# Editing a nanobody against ClpS

The target is the bacterial ATP-dependent Clp protease adaptor protein ClpS: MGIGFEVEVEKDVQTYIPAKVVVYNDDWHTFEEVIYQIMKAIKCDLETAQNLTWEIHTKGKAVVYEGDFEEALKVANILEEIDLSVEIIL

The starting nanobody, numbered sequentially along its chain, is: QWQLVESGGGLVQAGGSLRLSCTASGFTVSTAPVGWYRQTAGNEREWVAFILPFGNLLYADSVKGRFTISRDNAKNTVYLQMNSLKPEDTAVYYCAATRGLSTSSIHWGQGTPVTVSS

Folding the sequences together gives this model.
Amino acid sequence: MGIGFEVEVEKDVQTYIPAKVVVYNDDWHTFEEVIYQIMKAIKCDLETAQNLTWEIHTKGKAVVYEGDFEEALKVANILEEIDLSVEIIL
Amino acid sequence: QWQLVESGGGLVQAGGSLRLSCTASGFTVSTAPVGWYRQTAGNEREWVAFILPFGNLLYADSVKGRFTISRDNAKNTVYLQMNSLKPEDTAVYYCAATRGLSTSSIHWGQGTPVTVSS
């Protein structure tokens, strides 16, 4: 036996769990350190990181990453290296 | 201690232009977000334009294409060039700079009134 059936194997679909990484403002980080950490976390350019940091400042929070949950975890971990307030939303 | 002193406000006809200046002391304008808020009677201050430490320029939607922010590091001064002014641009304009990520950390100038007559 074995599984004795002819299986057209479906394309191996990675299980994607959509997630958003949210960063909240705080009273102790500077713009510069937040900008650099966002660039490190999501591998974006300076313009994007500056825009996201401005959104965090003006709106109190911003979604800095949207994608697969496994990658969102890595992004959140990098952001938390400097003690940013981070939330993952599924 | 950070201080910001605005100048250049006044009365101007709609369609006209005005240039605001903000001279900083206690810090270097290239090391912090520096820019402008405005406040109309009965409303909270709203941001208008900012220049960020790495040179990114940010504008509120209501002023894009009409206002230009710049800085002169030698004079430690930030400018707001306001073109194509409209009556709804009438406000007290405040220079603002921030040490940190929170809006509670903003340092404010004294404000300079701008009136745009129709």

All structures and outcomes here come from computed predictions, not from measurements of binding.

## The CDR loops around target F31, D27 and Q50

The first candidate combines P33A in CDR1 with G100R in CDR3, and the pair makes predicted binding much stronger. Alanine rests against target F31, as proline did. Where glycine only grazed the surface, arginine lies against target W28 and T30 and hydrogen-bonds to the W28 backbone. Binder L52 and P53 also gain contact with target F31, although binder S104 loses its bond to target D27. Either edit could be responsible, and both carry forward.

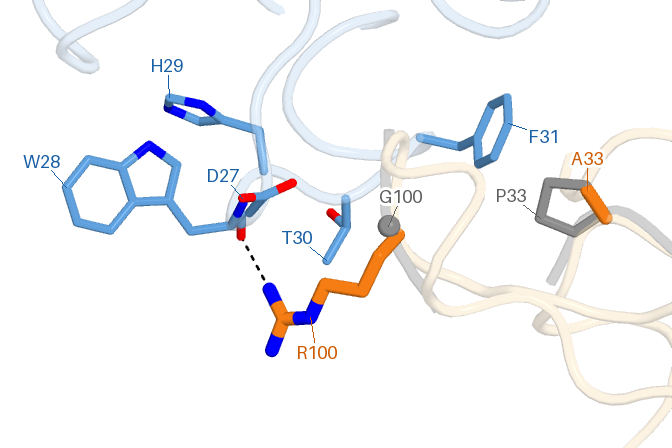
G100R and P33A beside target D27 through F31, with old side chains gray, new ones orange and target residues blue. Each close-up shows one of several predicted models, with close polar atoms joined by dashes; the text follows the consensus of the predictions, so the two can differ.

With F50L and S102H, the binder's predicted hold loosens sharply. Binder F50 lay against target W54, and S102 hydrogen-bonded to target D27. The candidate cannot be placed reliably, so a lost aromatic contact and crowding by histidine are only possible causes.

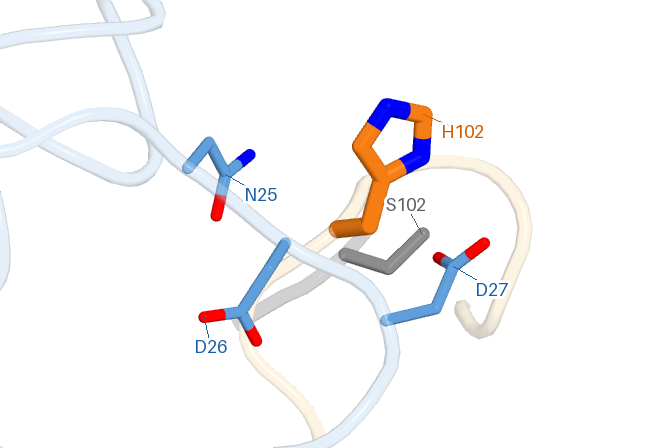
S102H beside target N25, D26 and D27.

The N56D and T103V variant's modelled grip is far looser than that of the best design so far. Valine keeps threonine's contact with target H57. Aspartate still touches target Q50 but loses the hydrogen bonds to Q50 and N51. Its negative charge may also sit poorly near target E47.

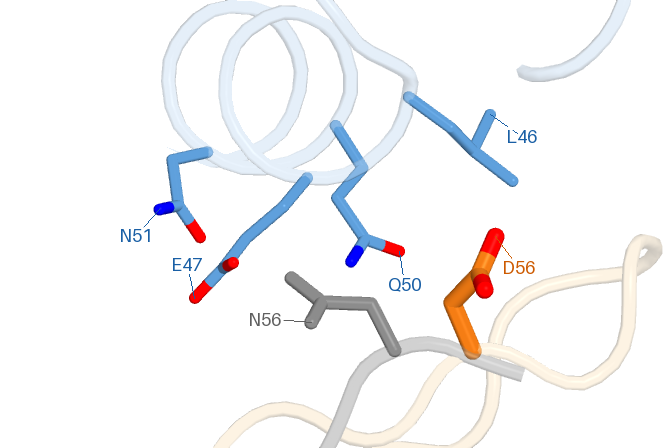
N56D among target L46, E47, Q50 and N51.

For the binder carrying A33I and R99K, predicted association is strongly disfavored relative to the best design so far. Both positions keep their contacts with target F31, but binder L52 loses its own, and N56 loses a backbone hydrogen bond with target Q50. The bulkier isoleucine may displace CDR2.

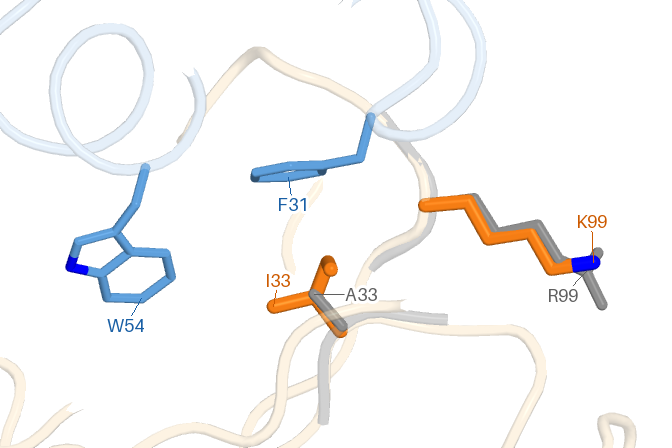
R99K and A33I with target F31 and W54.

## CDR2 and the helix bearing target W54

For the N56D and L58G variant, binding is expected to deteriorate greatly, and no dependable pose emerges. Glycine removes the side chain that covered target W54 and makes the backbone more flexible, which may compound the loss of asparagine's amide.

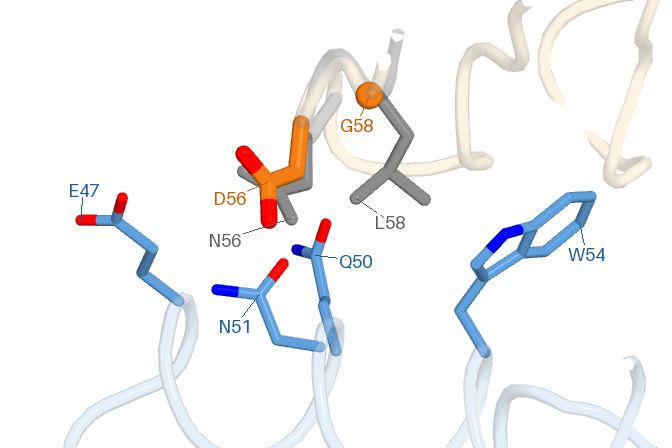
N56D and L58G with target E47, Q50, N51 and W54.

Pairing F54W with L58I seems to hurt predicted binding badly. The new tryptophan keeps contact with target E32, I35 and L46 but not Y36, while isoleucine still meets target W54. A backbone hydrogen bond with target Q50 shifts from binder N56 to P53, and binder L52 leaves target F31. These modest shifts do not clearly explain so large a drop.

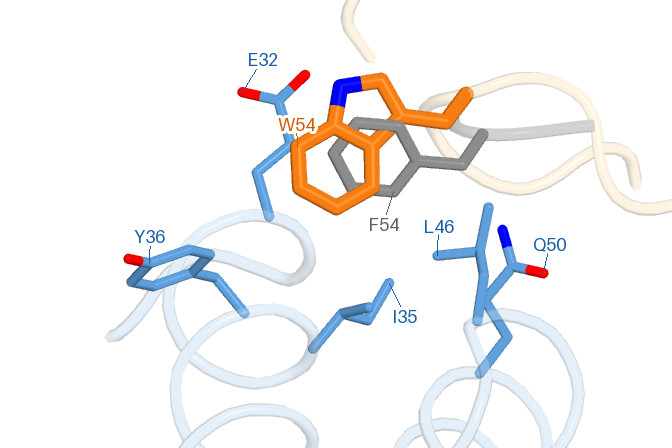
F54W among target E32, I35, Y36, L46 and Q50.

Together, L52V and N56S make computed binding much weaker, leaving the pose uncertain. Binder L52 spanned target F31, Q50 and W54, while N56 bonded to target Q50 and N51. Both replacements keep similar chemistry but are shorter, so they may fail to reach those partners.

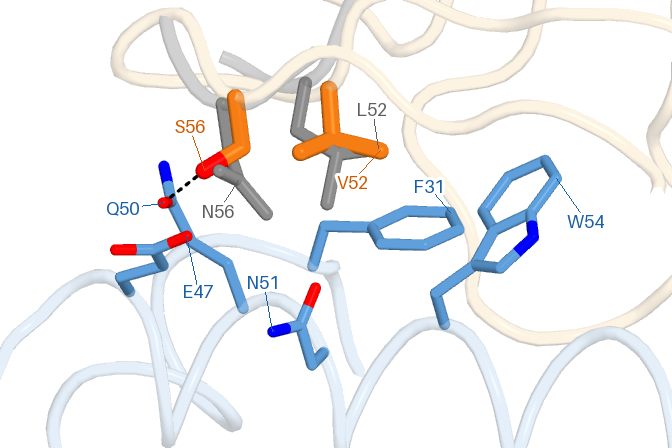
L52V and N56S with target F31, E47, Q50, N51 and W54.

With F50K and L52H, the modelled hold loosens greatly, and there is no trustworthy pose. Both original side chains pressed against target W54. Burying a charged lysine and a polar histidine there probably costs favorable interactions with water.

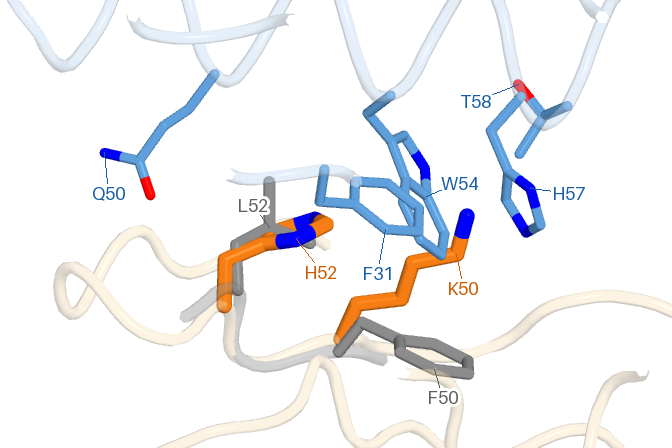
L52H and F50K, laid onto the earlier design's pose, with target F31, Q50, W54, H57 and T58.

## Around target E32 and Q50

The T31Y and P53Y variant's predicted grip is much looser. Binder T31 only brushed target E32, and its replacement finds no stable partner. Tyrosine at binder position 53 keeps target E32 but loses F31, which binder L52 also leaves. Proline's compact, rigid ring may help shape this part of CDR2.

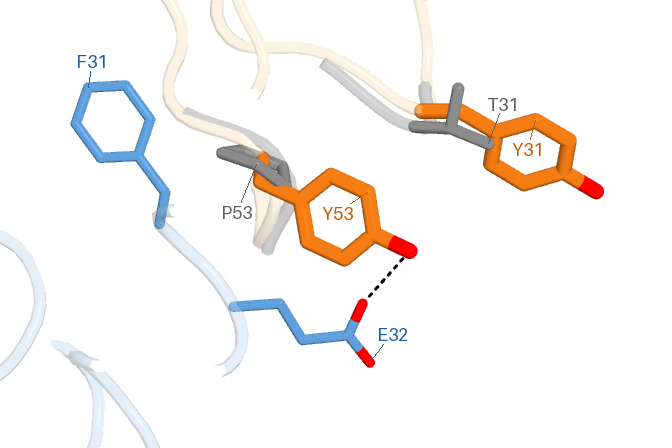
P53Y and T31Y beside target F31 and E32.

For the binder carrying G55L and S104D, computed association is heavily disfavored, with no reliable placement. The original residues only skimmed target Q50 and D27, respectively, so lost contacts explain little. Leucine may be too bulky for the CDR2 turn, or aspartate may repel target D27.

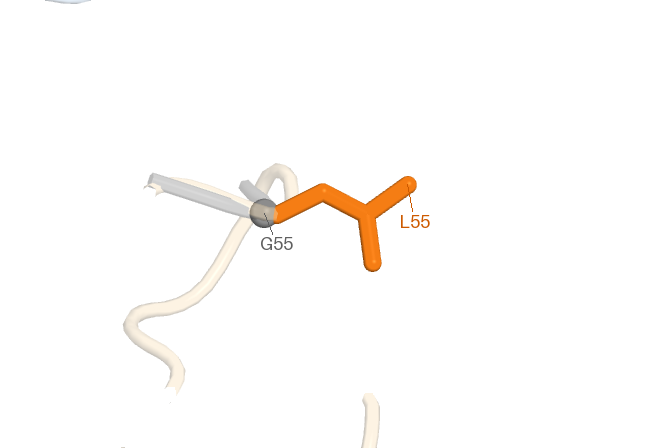
G55L, with no target residue close enough to be drawn.

For the T31S and L52M variant, predicted binding persists about unchanged. Serine grazes target E32 as threonine did, and methionine spans target F31, Q50 and W54 as leucine did. A sufficiently long hydrophobic side chain therefore seems acceptable at binder position 52. Neither edit is kept.

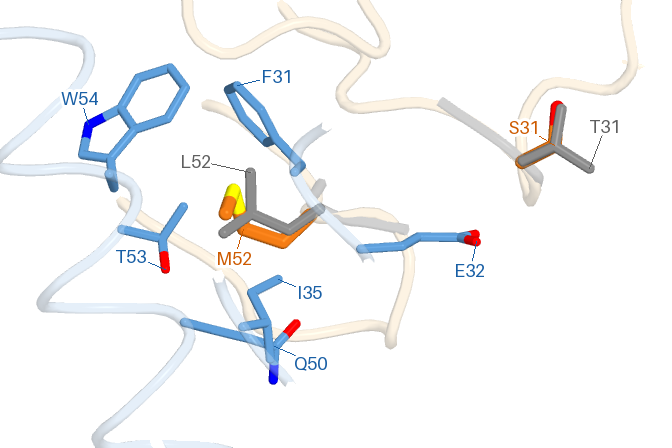
L52M and T31S with target F31, E32, I35, Q50, T53 and W54.

## CDR3 and the target loop from N25 to T30

Combining F50M with S102R appears to hurt modelled binding severely. Methionine still touches target W54. Arginine keeps the backbone bond with target D26 and replaces serine's hydrogen bond to target D27 with a salt bridge. These contacts do not explain the loss, though methionine lacks a flat ring and arginine may be costly to immobilize. A new salt bridge does not guarantee a better design.

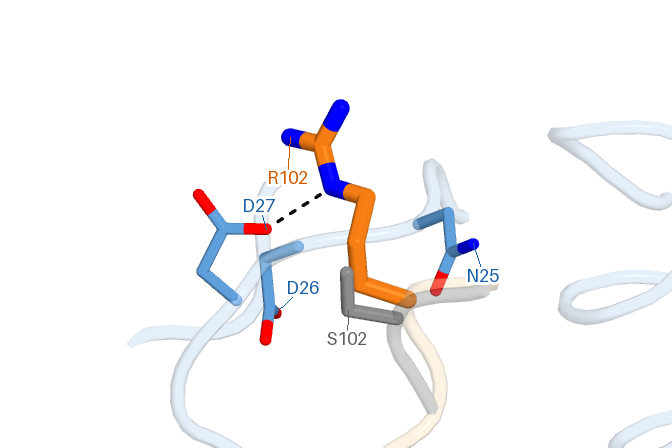
S102R beside target N25, D26 and D27.

G55Q and L101S make predicted binding far weaker, and the pose is unresolved. Binder L101 nestled among target N25, F31, V34 and I56, with backbone hydrogen bonds to target N25, H29 and H57. Small, polar serine probably leaves this largely hydrophobic pocket unfilled, although glutamine in the CDR2 turn may contribute too.

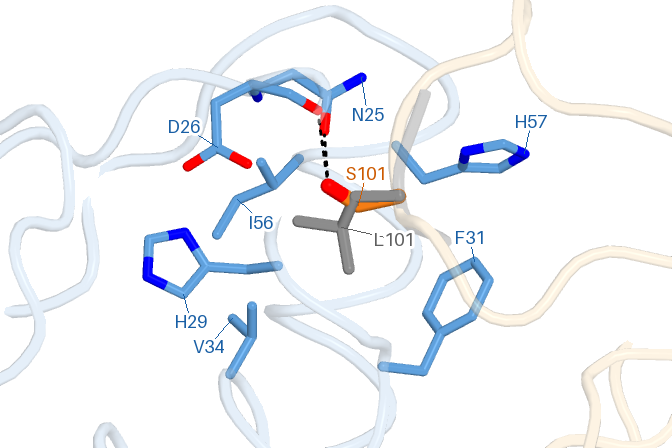
L101S among target N25, D26, H29, F31, V34, I56 and H57.

## CDR2 along target L46 to N51

With L58Q and R99K, the predicted hold tightens greatly. Glutamine preserves leucine's contact with target W54 and adds a hydrogen bond to target N51, while binder N56 gains one to target E47. Lysine keeps the backbone bond with target F31, and binder R100 no longer lies against target W28. Glutamine plausibly suits this border between aromatic and polar surface, but its effect is not isolated. Both edits join the best design so far, and the presence of R99K here suggests that A33I was the earlier liability.

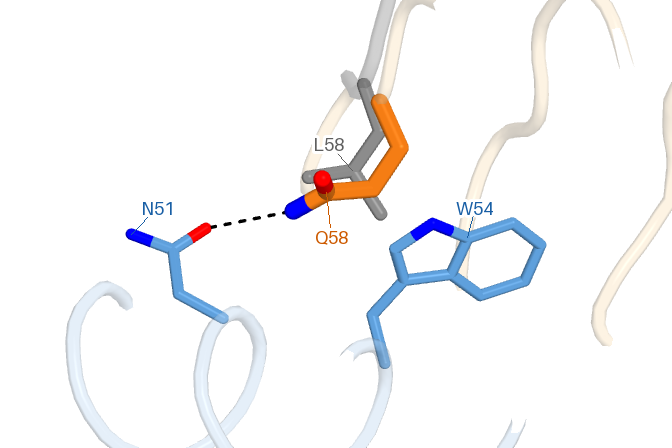
L58Q beside target N51 and W54.

The L52T and F54I variant's computed grip is far looser than that of this updated design, and it has no convincing pose. Binder L52 covered target F31, Q50 and W54, and binder F54 covered target E32, I35 and L46. Smaller side chains that branch near the backbone may fill this space poorly.

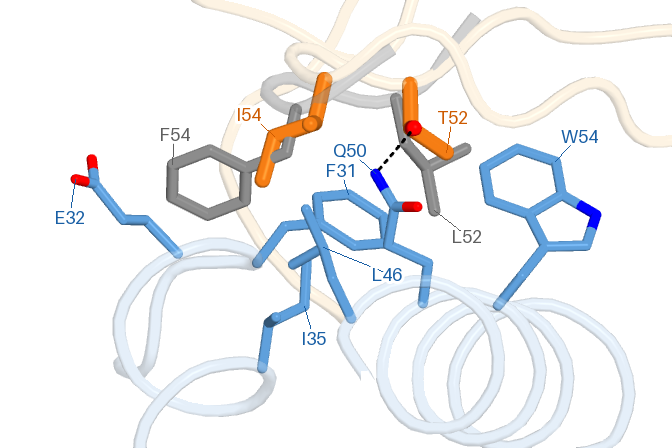
F54I and L52T with target F31, E32, I35, L46, Q50 and W54.

For the binder carrying F54W and G55A, predicted association is on par with the best design so far, and neither edit is kept. Tryptophan retains contact with target E32, I35 and L46 and adds a backbone hydrogen bond with target Q50, which alanine only brushes. Binder N56 loses its bond to target E47, so gains and losses may cancel. Tryptophan's tolerance here casts suspicion on its earlier partner L58I, though the surrounding sequence differs.

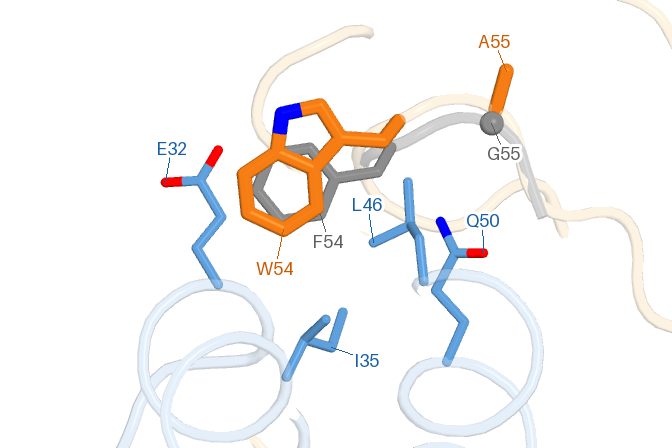
F54W and G55A with target E32, I35, L46 and Q50.

## The whole interface

The best design overall carries P33A, L58Q, R99K and G100R. Its interface is modelled with confidence, and its predicted binding is far better than that of the starting nanobody.

Its sequence is: QWQLVESGGGLVQAGGSLRLSCTASGFTVSTAAVGWYRQTAGNEREWVAFILPFGNLQYADSVKGRFTISRDNAKNTVYLQMNSLKPEDTAVYYCAATKRLSTSSIHWGQGTPVTVSS

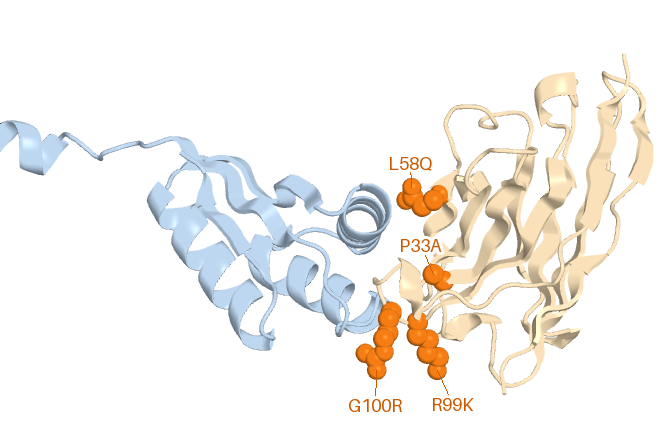
The final complex, with the target pale blue, the binder pale orange and side chains that differ from the start as orange spheres.

The predictions favor a hydrophobic center. Binder L101 fills the pocket by target V34 and I56, while binder W47, F50 and L52 gather around target W54. Leucine or methionine appears suitable at binder position 52, and an aromatic ring at 54. Compact A33 and P53 sit against target F31.

Around that center, the predictions favor hydrogen bonds: neutral amides at binder positions 56 and 58 facing target N51, arginine at 100 reaching the target W28 backbone, and serine at 102 beside target D27.

They disfavor candidates that shorten the central hydrophobic side chains or make them polar, put aspartate at binder position 56 or 104, or place large residues at 33, 53, 55 or 102. Because every candidate pairs two edits, each preference for a single position remains an inference.